# Minibinder design review: a Burkholderiaceae phage tail protein

The target was a phage tail protein from Burkholderiaceae.

Target sequence: MPAITIPTTVESTPTTFTPAFPFVAQTNDFDDVFACAAMLSGKKIEEVREIAIAKTRHPARGPYYLGEERIAALLAQFGLVASVYKEVTKVADLPDVALLLVDYHAEMEMGRHILFHRAKATHTPGTTIEYALDPAPWQKPTDRVRTNFKSIAGHWAIGIHAMGAKAGAGK

Starting binder sequence: MTEEEKENVNIISYAVKLVILKAFEELKKQAEKIEDEEEVDKLEKKFEENYNEISDYVSKLMAQ

Structure prediction before any mutation:
Amino acid sequence: MPAITIPTTVESTPTTFTPAFPFVAQTNDFDDVFACAAMLSGKKIEEVREIAIAKTRHPARGPYYLGEERIAALLAQFGLVASVYKEVTKVADLPDVALLLVDYHAEMEMGRHILFHRAKATHTPGTTIEYALDPAPWQKPTDRVRTNFKSIAGHWAIGIHAMGAKAGAGK
Amino acid sequence: MTEEEKENVNIISYAVKLVILKAFEELKKQAEKIEDEEEVDKLEKKFEENYNEISDYVSKLMAQ
Repeated sequence: MPAITIPTTVESTPTTFTPAFPFVAQTNDFDDVFACAAMLSGKKIEEVREIAIAKTRHPARGPYYLGEERIAALLAQFGLVASVYKEVTKVADLPDVALLLVDYHAEMEMGRHILFHRAKATHTPGTTIEYALDPAPWQKPTDRVRTNFKSIAGHWAIGIHAMGAKAGAGK
Repeated sequence: MTEEEKENVNIISYAVKLVILKAFEELKKQAEKIEDEEEVDKLEKKFEENYNEISDYVSKLMAQ
């Protein structure tokens, strides 16, 4: 299987930029991780679900809230390595690609995931842009891209790295 | 919608998700008593249709 290449740049001007992943919205309350995986892999969300069912023993029917082991198993199908959840203190501590756990309600042990990306801006050498793609279906199109992380402390993140990014590493 | 109203709807949406998860767990337990696999599949499909309708309604409330 060809390795997924995580983009390291975004097309930008001084006032705007284009996210490096095609946007994919959730289709229900439980498929936020599938939407994020679809954005990362370039696949349709339905294809991501089918892969999860066929390759990671995801149930074919019913609602499921994915825990970190199932998230890691799914992302592995696309050549991606996922960390455990780590508490976030500041945005600078995030790796270049991560799932951010937002809207977390500790009493219910549930939240939802959005896709974080840090990339170099094409308009100015040495400048990076930090943004998240929010797949929630209730977001206005103008709100699907988040750039304000001032309230990030206390959130959780799963770091994501390409498994085969190093040449000649696999067997 | 005010920020308080948004937070209340958000909390309610997660409570609804939890109820849906628990209801499906109970459905699976009761379905173990059913030997007809086609009947089990029909029950699970109907449950899925119902929760998708609920999920769509919640999403519309969140979009207000």

Every structure and binding outcome described here was computed, and none was measured.

## Step 1: Ala15 to Val, Ile20 to Lys and Leu21 to Ala

All three mutations fell in the binder's first helix. Ala15 had grazed target Met108, Ile20 had rested on target Phe30 and Pro63, and Leu21 had sat among target Phe30, Pro63, Tyr64 and Met110.

The variant was predicted to bind far more weakly than the starting design, which remained the incumbent. It could not be placed reliably on the target. Adding a charge and removing bulk at a hydrophobic patch probably hurt, though no single mutation could be blamed.

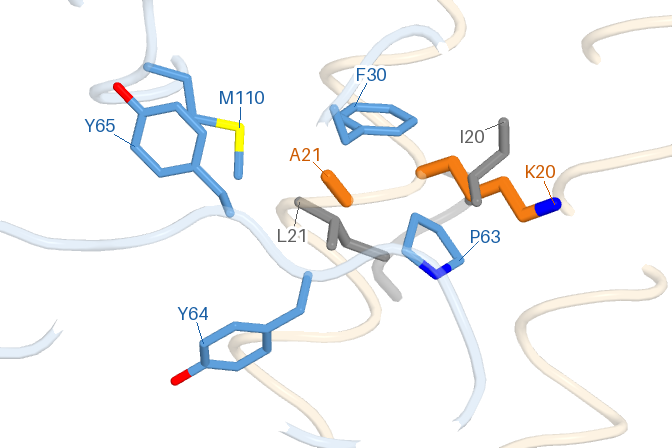
Binder Leu21 to Ala and Ile20 to Lys, with old side chains in gray, new ones in orange, and target Phe30, Pro63, Tyr64, Tyr65 and Met110 in blue. Throughout, dashed lines are the polar contacts of just the one model drawn; the text counts only contacts that most of the models share.

## Step 2: Ala15 to Phe

Binder Ala15, in marginal contact with target Met108, was replaced by a large aromatic residue.

Predicted binding was essentially unchanged, and the mutation was not kept. Phe15 also only brushed that methionine, suggesting that this position had room for a ring but little for it to grip.

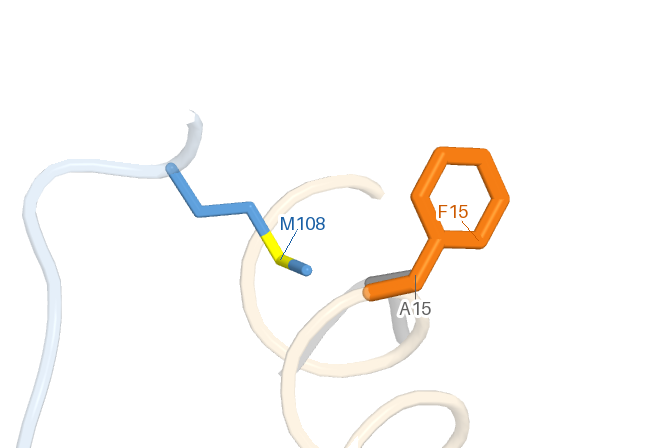
Binder Ala15 to Phe beside target Met108.

## Step 3: Leu21 to Glu

This mutation put a carboxylate where binder Leu21 had nestled against target Phe30, Pro63, Tyr64 and Met110.

Much weaker binding was predicted, so the incumbent stood. No dependable bound arrangement emerged. Burying a charge among those largely nonpolar side chains would be costly, and both this result and step 1 were consistent with a need for hydrophobic bulk at position 21.

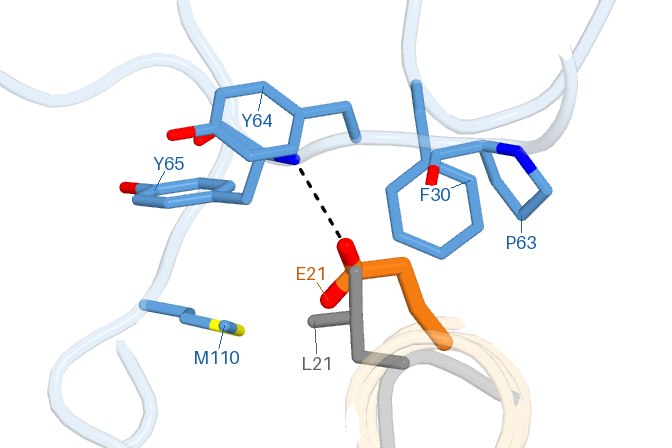
Binder Leu21 to Glu among target Phe30, Pro63, Tyr64, Tyr65 and Met110.

## Step 4: Ile20 to Trp

Binder Ile20, which lay against target Phe30 and Pro63, became the much larger tryptophan.

This design was predicted to bind more weakly and was set aside. Trp20 lost the contact with target Phe30 and scarcely reached Pro63. The broad, rigid indole apparently fitted less well than the compact isoleucine, so shape seemed to matter along with hydrophobicity.

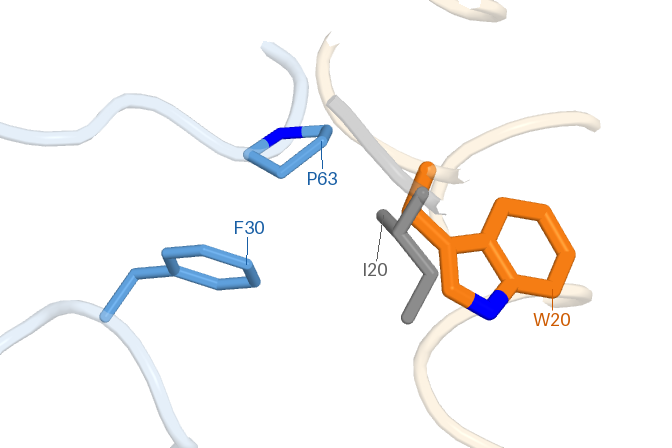
Binder Ile20 to Trp with target Phe30 and Pro63.

## Step 5: Ile11 to Asn

Earlier in the first helix, binder Ile11 had leaned on His105 in a target loop. It was exchanged for asparagine, similar in size but polar.

The incumbent stayed, as the variant was predicted to bind far more weakly. Its placement was too uncertain for contacts to be read. The histidine ring probably favored a nonpolar partner, a role that an amide would fill poorly.

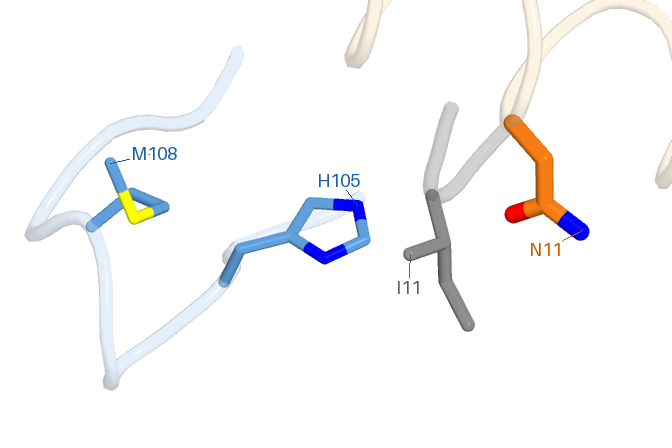
Binder Ile11 to Asn near target His105 and Met108.

## Step 6: Asn10 to Leu

The neighboring binder residue, Asn10, had touched target Asp103 and formed a hydrogen bond with target His105. Leucine replaced its amide with a hydrocarbon branch.

The design was predicted to bind more tightly and became the incumbent. Leu10 gave up the hydrogen bond but stayed against target Asp103, whose backbone gained a hydrogen bond from binder Tyr14. Leucine is cheaper to remove from water and favors helices more than asparagine does, and either property may have helped this segment settle.

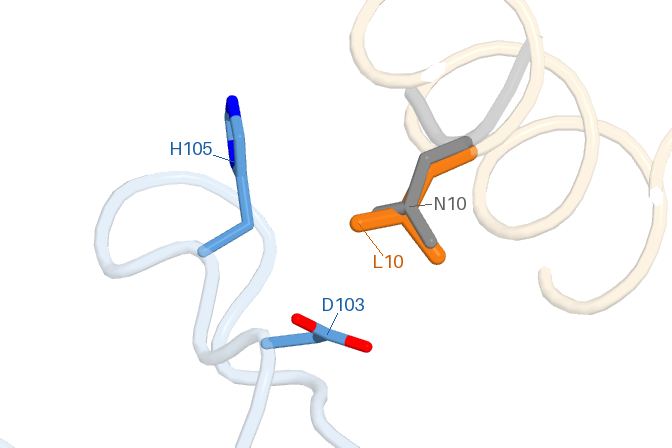
Binder Asn10 to Leu beside target Asp103 and His105.

## Step 7: Asn52 to Gln

In the binder's second helix, Asn52 had only skimmed target Asn28. Glutamine extended the same amide by one methylene.

Predicted binding became much weaker, and the mutation was dropped. Gln52 formed a hydrogen bond to the backbone of target Thr27, and binder Ser55 gained one to the backbone of target Asp29. These added contacts did not explain the loss.

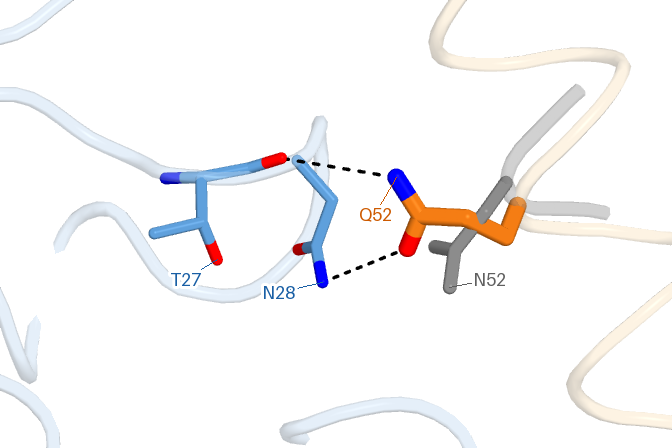
Binder Asn52 to Gln with target Thr27 and Asn28.

## Step 8: Ile20 to Ala, Tyr51 to Phe and Ala63 to Trp

Binder Ile20 and, from the second helix, Tyr51 had both contacted target Phe30 and Pro63. Tyr51 had also lain against target Gly62 and hydrogen-bonded to its backbone. Near the binder's C-terminus, Ala63 had met target Trp138.

The triple mutant was predicted to bind more weakly than the incumbent and went no further. Ala20 retained only target Pro63, Phe51 lost its hold on target Gly62, and Trp63 stayed on target Trp138. Binder Leu18 also parted from target Met108. Thinner packing and the missing hydroxyl were plausible causes, but their effects could not be separated.

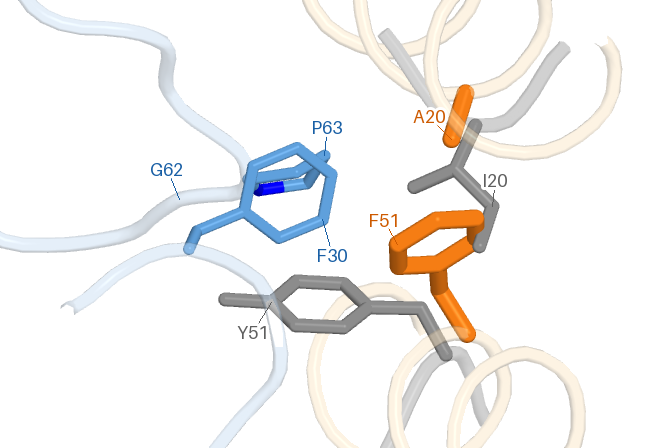
Binder Tyr51 to Phe and Ile20 to Ala around target Phe30, Gly62 and Pro63.

## Step 9: Lys17 to Tyr

Lys17, midway along the binder's first helix, had stretched across target Asp29, Phe30 and Met110 and hydrogen-bonded to the Asp29 backbone. Tyrosine took its place.

The prediction was for far weaker binding, and lysine was retained. Tyr17 kept target Phe30 and Met110 but left Asp29 for Tyr65, bonding to its backbone. Despite some new packing elsewhere, binder Tyr14 lost its hydrogen bond to target Asp103, and binder Ile20 came away from target Phe30 and Pro63. The ring seemed to fit only at its neighbors' expense.

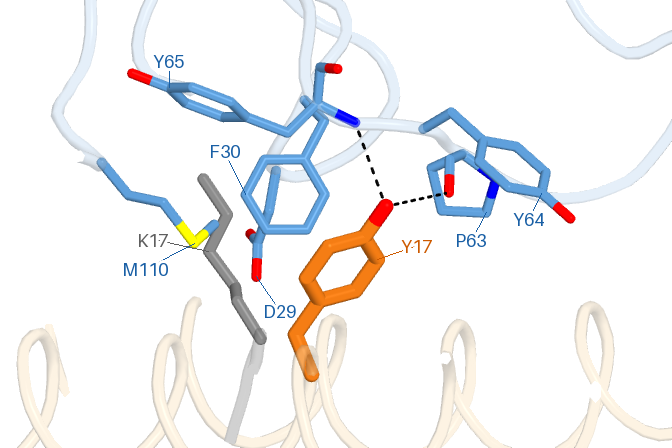
Binder Lys17 to Tyr among target Asp29, Phe30, Pro63, Tyr64, Tyr65 and Met110.

## Step 10: Met62 to Ile

Binder Met62 had rested on target Trp138 at the end of the second helix. The mutation swapped its flexible chain for a beta-branched one.

This variant was predicted to bind much more weakly and was discarded. Ile62 still met target Trp138, now joined by binder Leu10. However, binder Tyr14 lost target Met108, and binder Ile20 lost target Phe30. The stiffer side chain may have shifted how the whole binder sat.

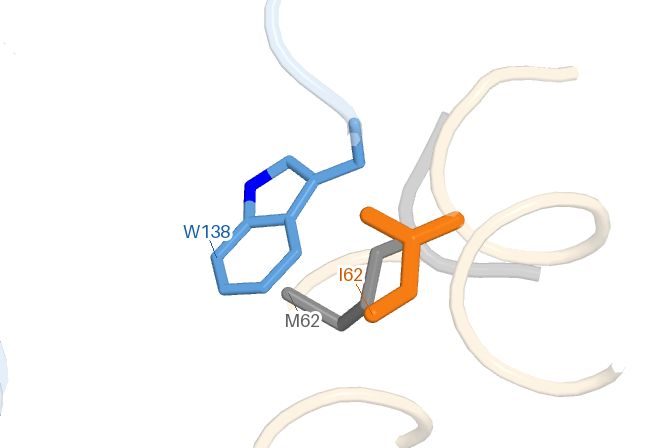
Binder Met62 to Ile next to target Trp138.

## Step 11: Lys45 to Leu

Lys45, in the binder's second helix, had lain against target Arg61, bringing two positive charges close together. Leucine removed the binder's charge at this spot.

Binding was predicted to weaken, leaving the incumbent in place. Leu45 hardly reached the arginine. The longer lysine's packing may have outweighed the repulsion in this design.

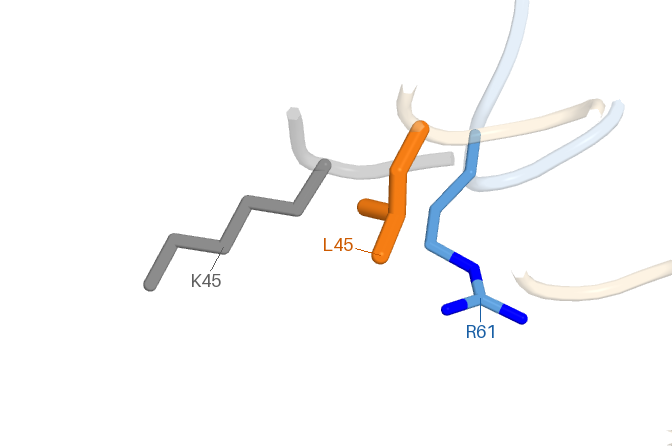
Binder Lys45 to Leu beside target Arg61.

## Step 12: Val58 to Phe

Farther along the second helix, binder Val58 had made only glancing contact with target Asp29. It was enlarged to phenylalanine.

Tighter binding was predicted, and Phe58 joined Leu10 in the new incumbent. The ring itself still only grazed target Asp29. Elsewhere, binder Leu10 reached target Trp138, while target Asn28 gained a hydrogen bond from binder Asn52 and contact with binder Ser55. The benefit was probably indirect, perhaps through altered packing between the binder's helices.

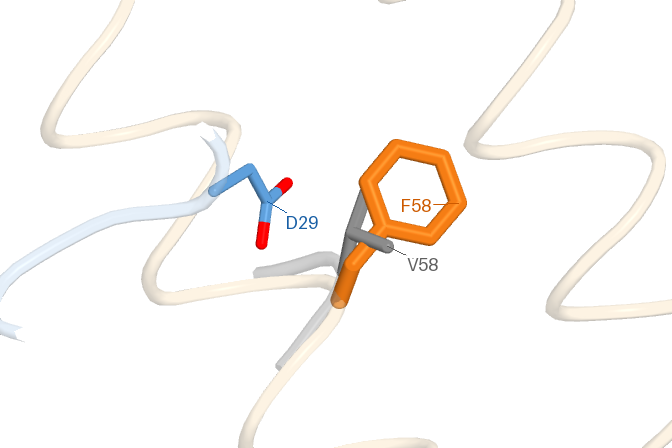
Binder Val58 to Phe near target Asp29.

## Step 13: Tyr51 to His

Binder Tyr51 had covered target Phe30, Gly62 and Pro63, with a hydrogen bond to the Gly62 backbone. Histidine offered a smaller, more polar ring.

The mutant was predicted to bind more weakly, so tyrosine stayed. His51 kept target Phe30 and Pro63 but lost Gly62, just as Phe51 had in step 8. Tyrosine's extra reach likely let it engage that loop more fully.

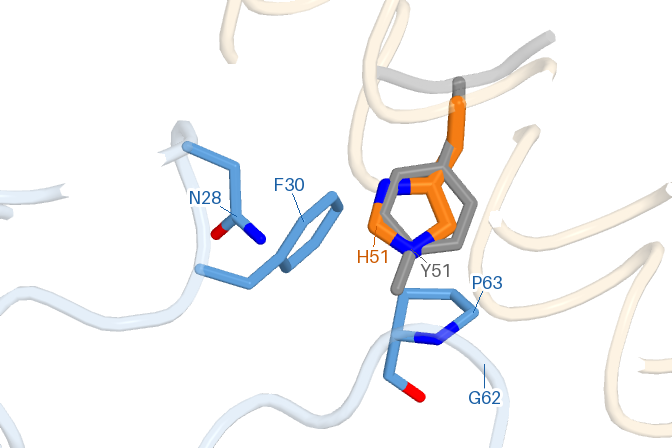
Binder Tyr51 to His with target Asn28, Phe30, Gly62 and Pro63.

## Step 14: Lys17 to Tyr, with Phe58 present

The mutation from step 9 recurred on the newer incumbent, where binder Lys17 still spanned target Asp29, Phe30 and Met110 and bonded to the Asp29 backbone.

Again the design was predicted to bind far more weakly and was rejected. Tyr17 contacted target Phe30, Tyr64 and Met110 and hydrogen-bonded to the backbones of Pro63 and Tyr65. Binder Ile20 and Leu21 both lost target Phe30, and binder Phe24 lost target Gly62. The new bonds apparently could not make up for the disturbed packing and the lost link to target Asp29.

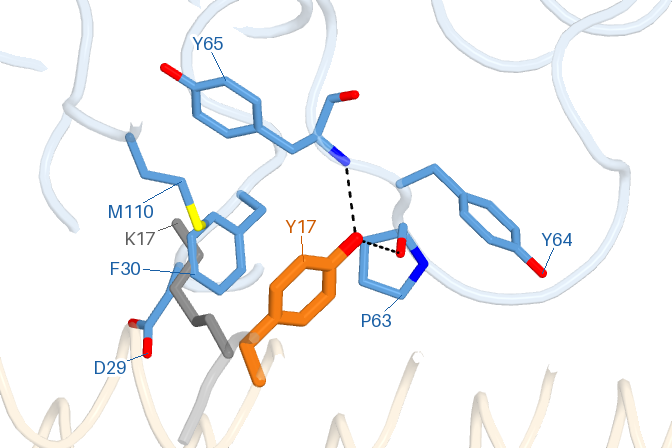
Binder Lys17 to Tyr shown with target Asp29, Phe30, Pro63, Tyr64, Tyr65 and Met110.

## Step 15: Phe24 to Trp, Glu44 to Phe and Asn52 to Gln

In the binder's first helix, Phe24 had lain over target Arg61, Gly62 and Pro63. In the second, binder Glu44 had touched target Arg61, and binder Asn52 had hydrogen-bonded to target Asn28.

The combination was predicted to bind more tightly, and all three mutations entered the incumbent. Trp24 and Phe44 kept their predecessors' partners, while Gln52 bonded to the backbone of target Thr27. Binder Glu48 gained packing and a backbone hydrogen bond at target Gly62, binder Ala15 closed on target Met108, and binder Lys45 left target Arg61.

More aromatic surface around an arginine could be favorable, but no mutation could be credited individually. Gln52 alone had sharply weakened predicted binding in step 7, so either its effect depended on context or its companions outweighed it.

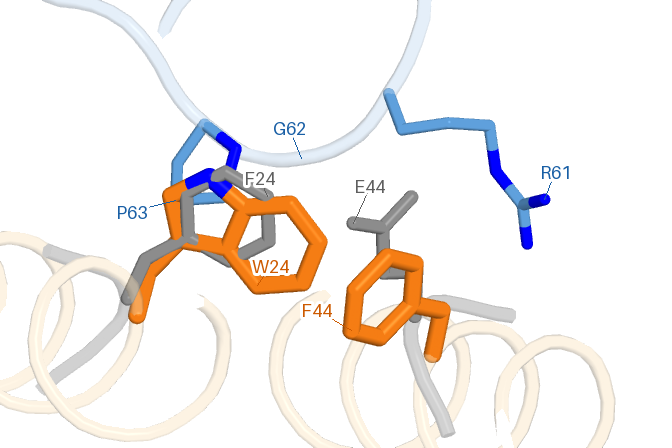
Binder Phe24 to Trp and Glu44 to Phe beside target Arg61, Gly62 and Pro63.

## Step 16: Lys17 to Leu

Binder Lys17, still against target Asp29, Phe30 and Met110 and bonded to the Asp29 backbone, was changed to the shorter, uncharged leucine.

The variant was predicted to bind more weakly, and the incumbent was kept. Leu17 preserved the packing but not the hydrogen bond. Binder Tyr51 gained a hydrogen bond to target Asp29 while leaving Gly62, binder Ile20 lost target Phe30, and binder Gln52 lost its bond to target Thr27. Together with the tyrosine results, this suggested that both lysine's slender chain and its amine mattered.

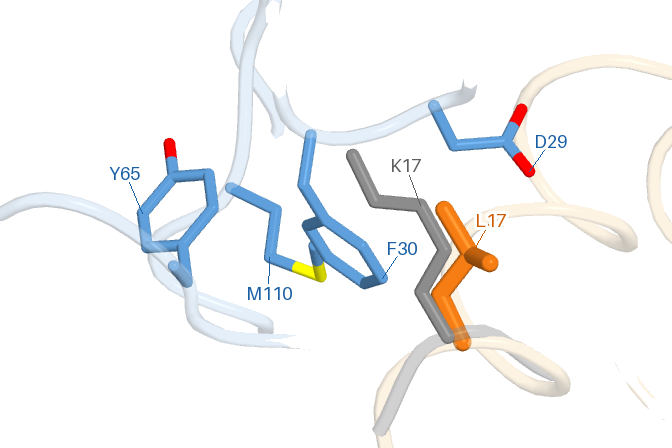
Binder Lys17 to Leu among target Asp29, Phe30, Tyr65 and Met110.

## The resulting design

The best of the series was the incumbent from step 15, which was predicted to bind far more tightly than the start and had a confidently modelled interface. It carried Asn10 to Leu, Phe24 to Trp, Glu44 to Phe, Asn52 to Gln and Val58 to Phe.

Final binder sequence: MTEEEKENVLIISYAVKLVILKAWEELKKQAEKIEDEEEVDKLFKKFEENYQEISDYFSKLMAQ

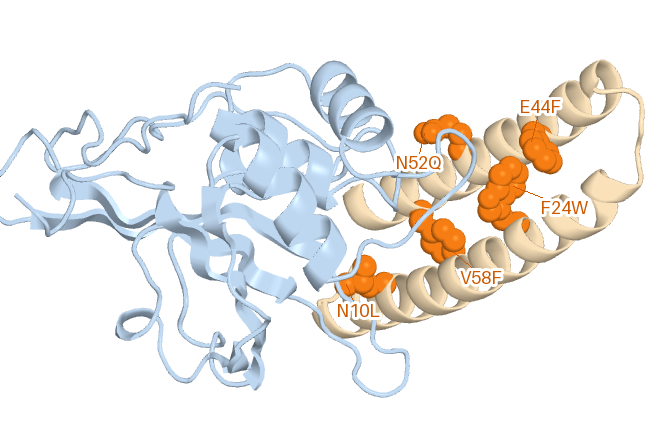
The whole final complex, with the target in pale blue, the binder in pale orange and side chains that differ from the start as orange spheres.

## What this target wants from a binder

The predictions favored close hydrophobic packing on the loops bearing target Phe30 and Pro63, supplied by aliphatic residues at binder positions 20 and 21 and a tyrosine at 51. That tyrosine still reached target Gly62 in the final model, although without the earlier hydrogen bond. Lysine was preferred at binder position 17, where it linked this patch to the backbone of target Asp29.

Around that center, the models favored nonpolar binder residues at 10 and 11 against target Asp103 and His105, with binder Tyr14 alongside, and a flexible methionine at 62 against target Trp138. Phenylalanine at binder position 58 helped despite little direct contact. Aromatics at 24 and 44, facing target Arg61, were supported only as a set with binder Gln52.

The predictions argued against a polar residue at binder position 11, an acid at 21, a bulky ring at 17 or 20, a shorter ring at 51, leucine at 45 and beta-branching at 62. An added hydrogen bond was a poor guide to predicted affinity, whereas every variant seen to lose the contact between binder position 20 and target Phe30 was predicted to bind more weakly.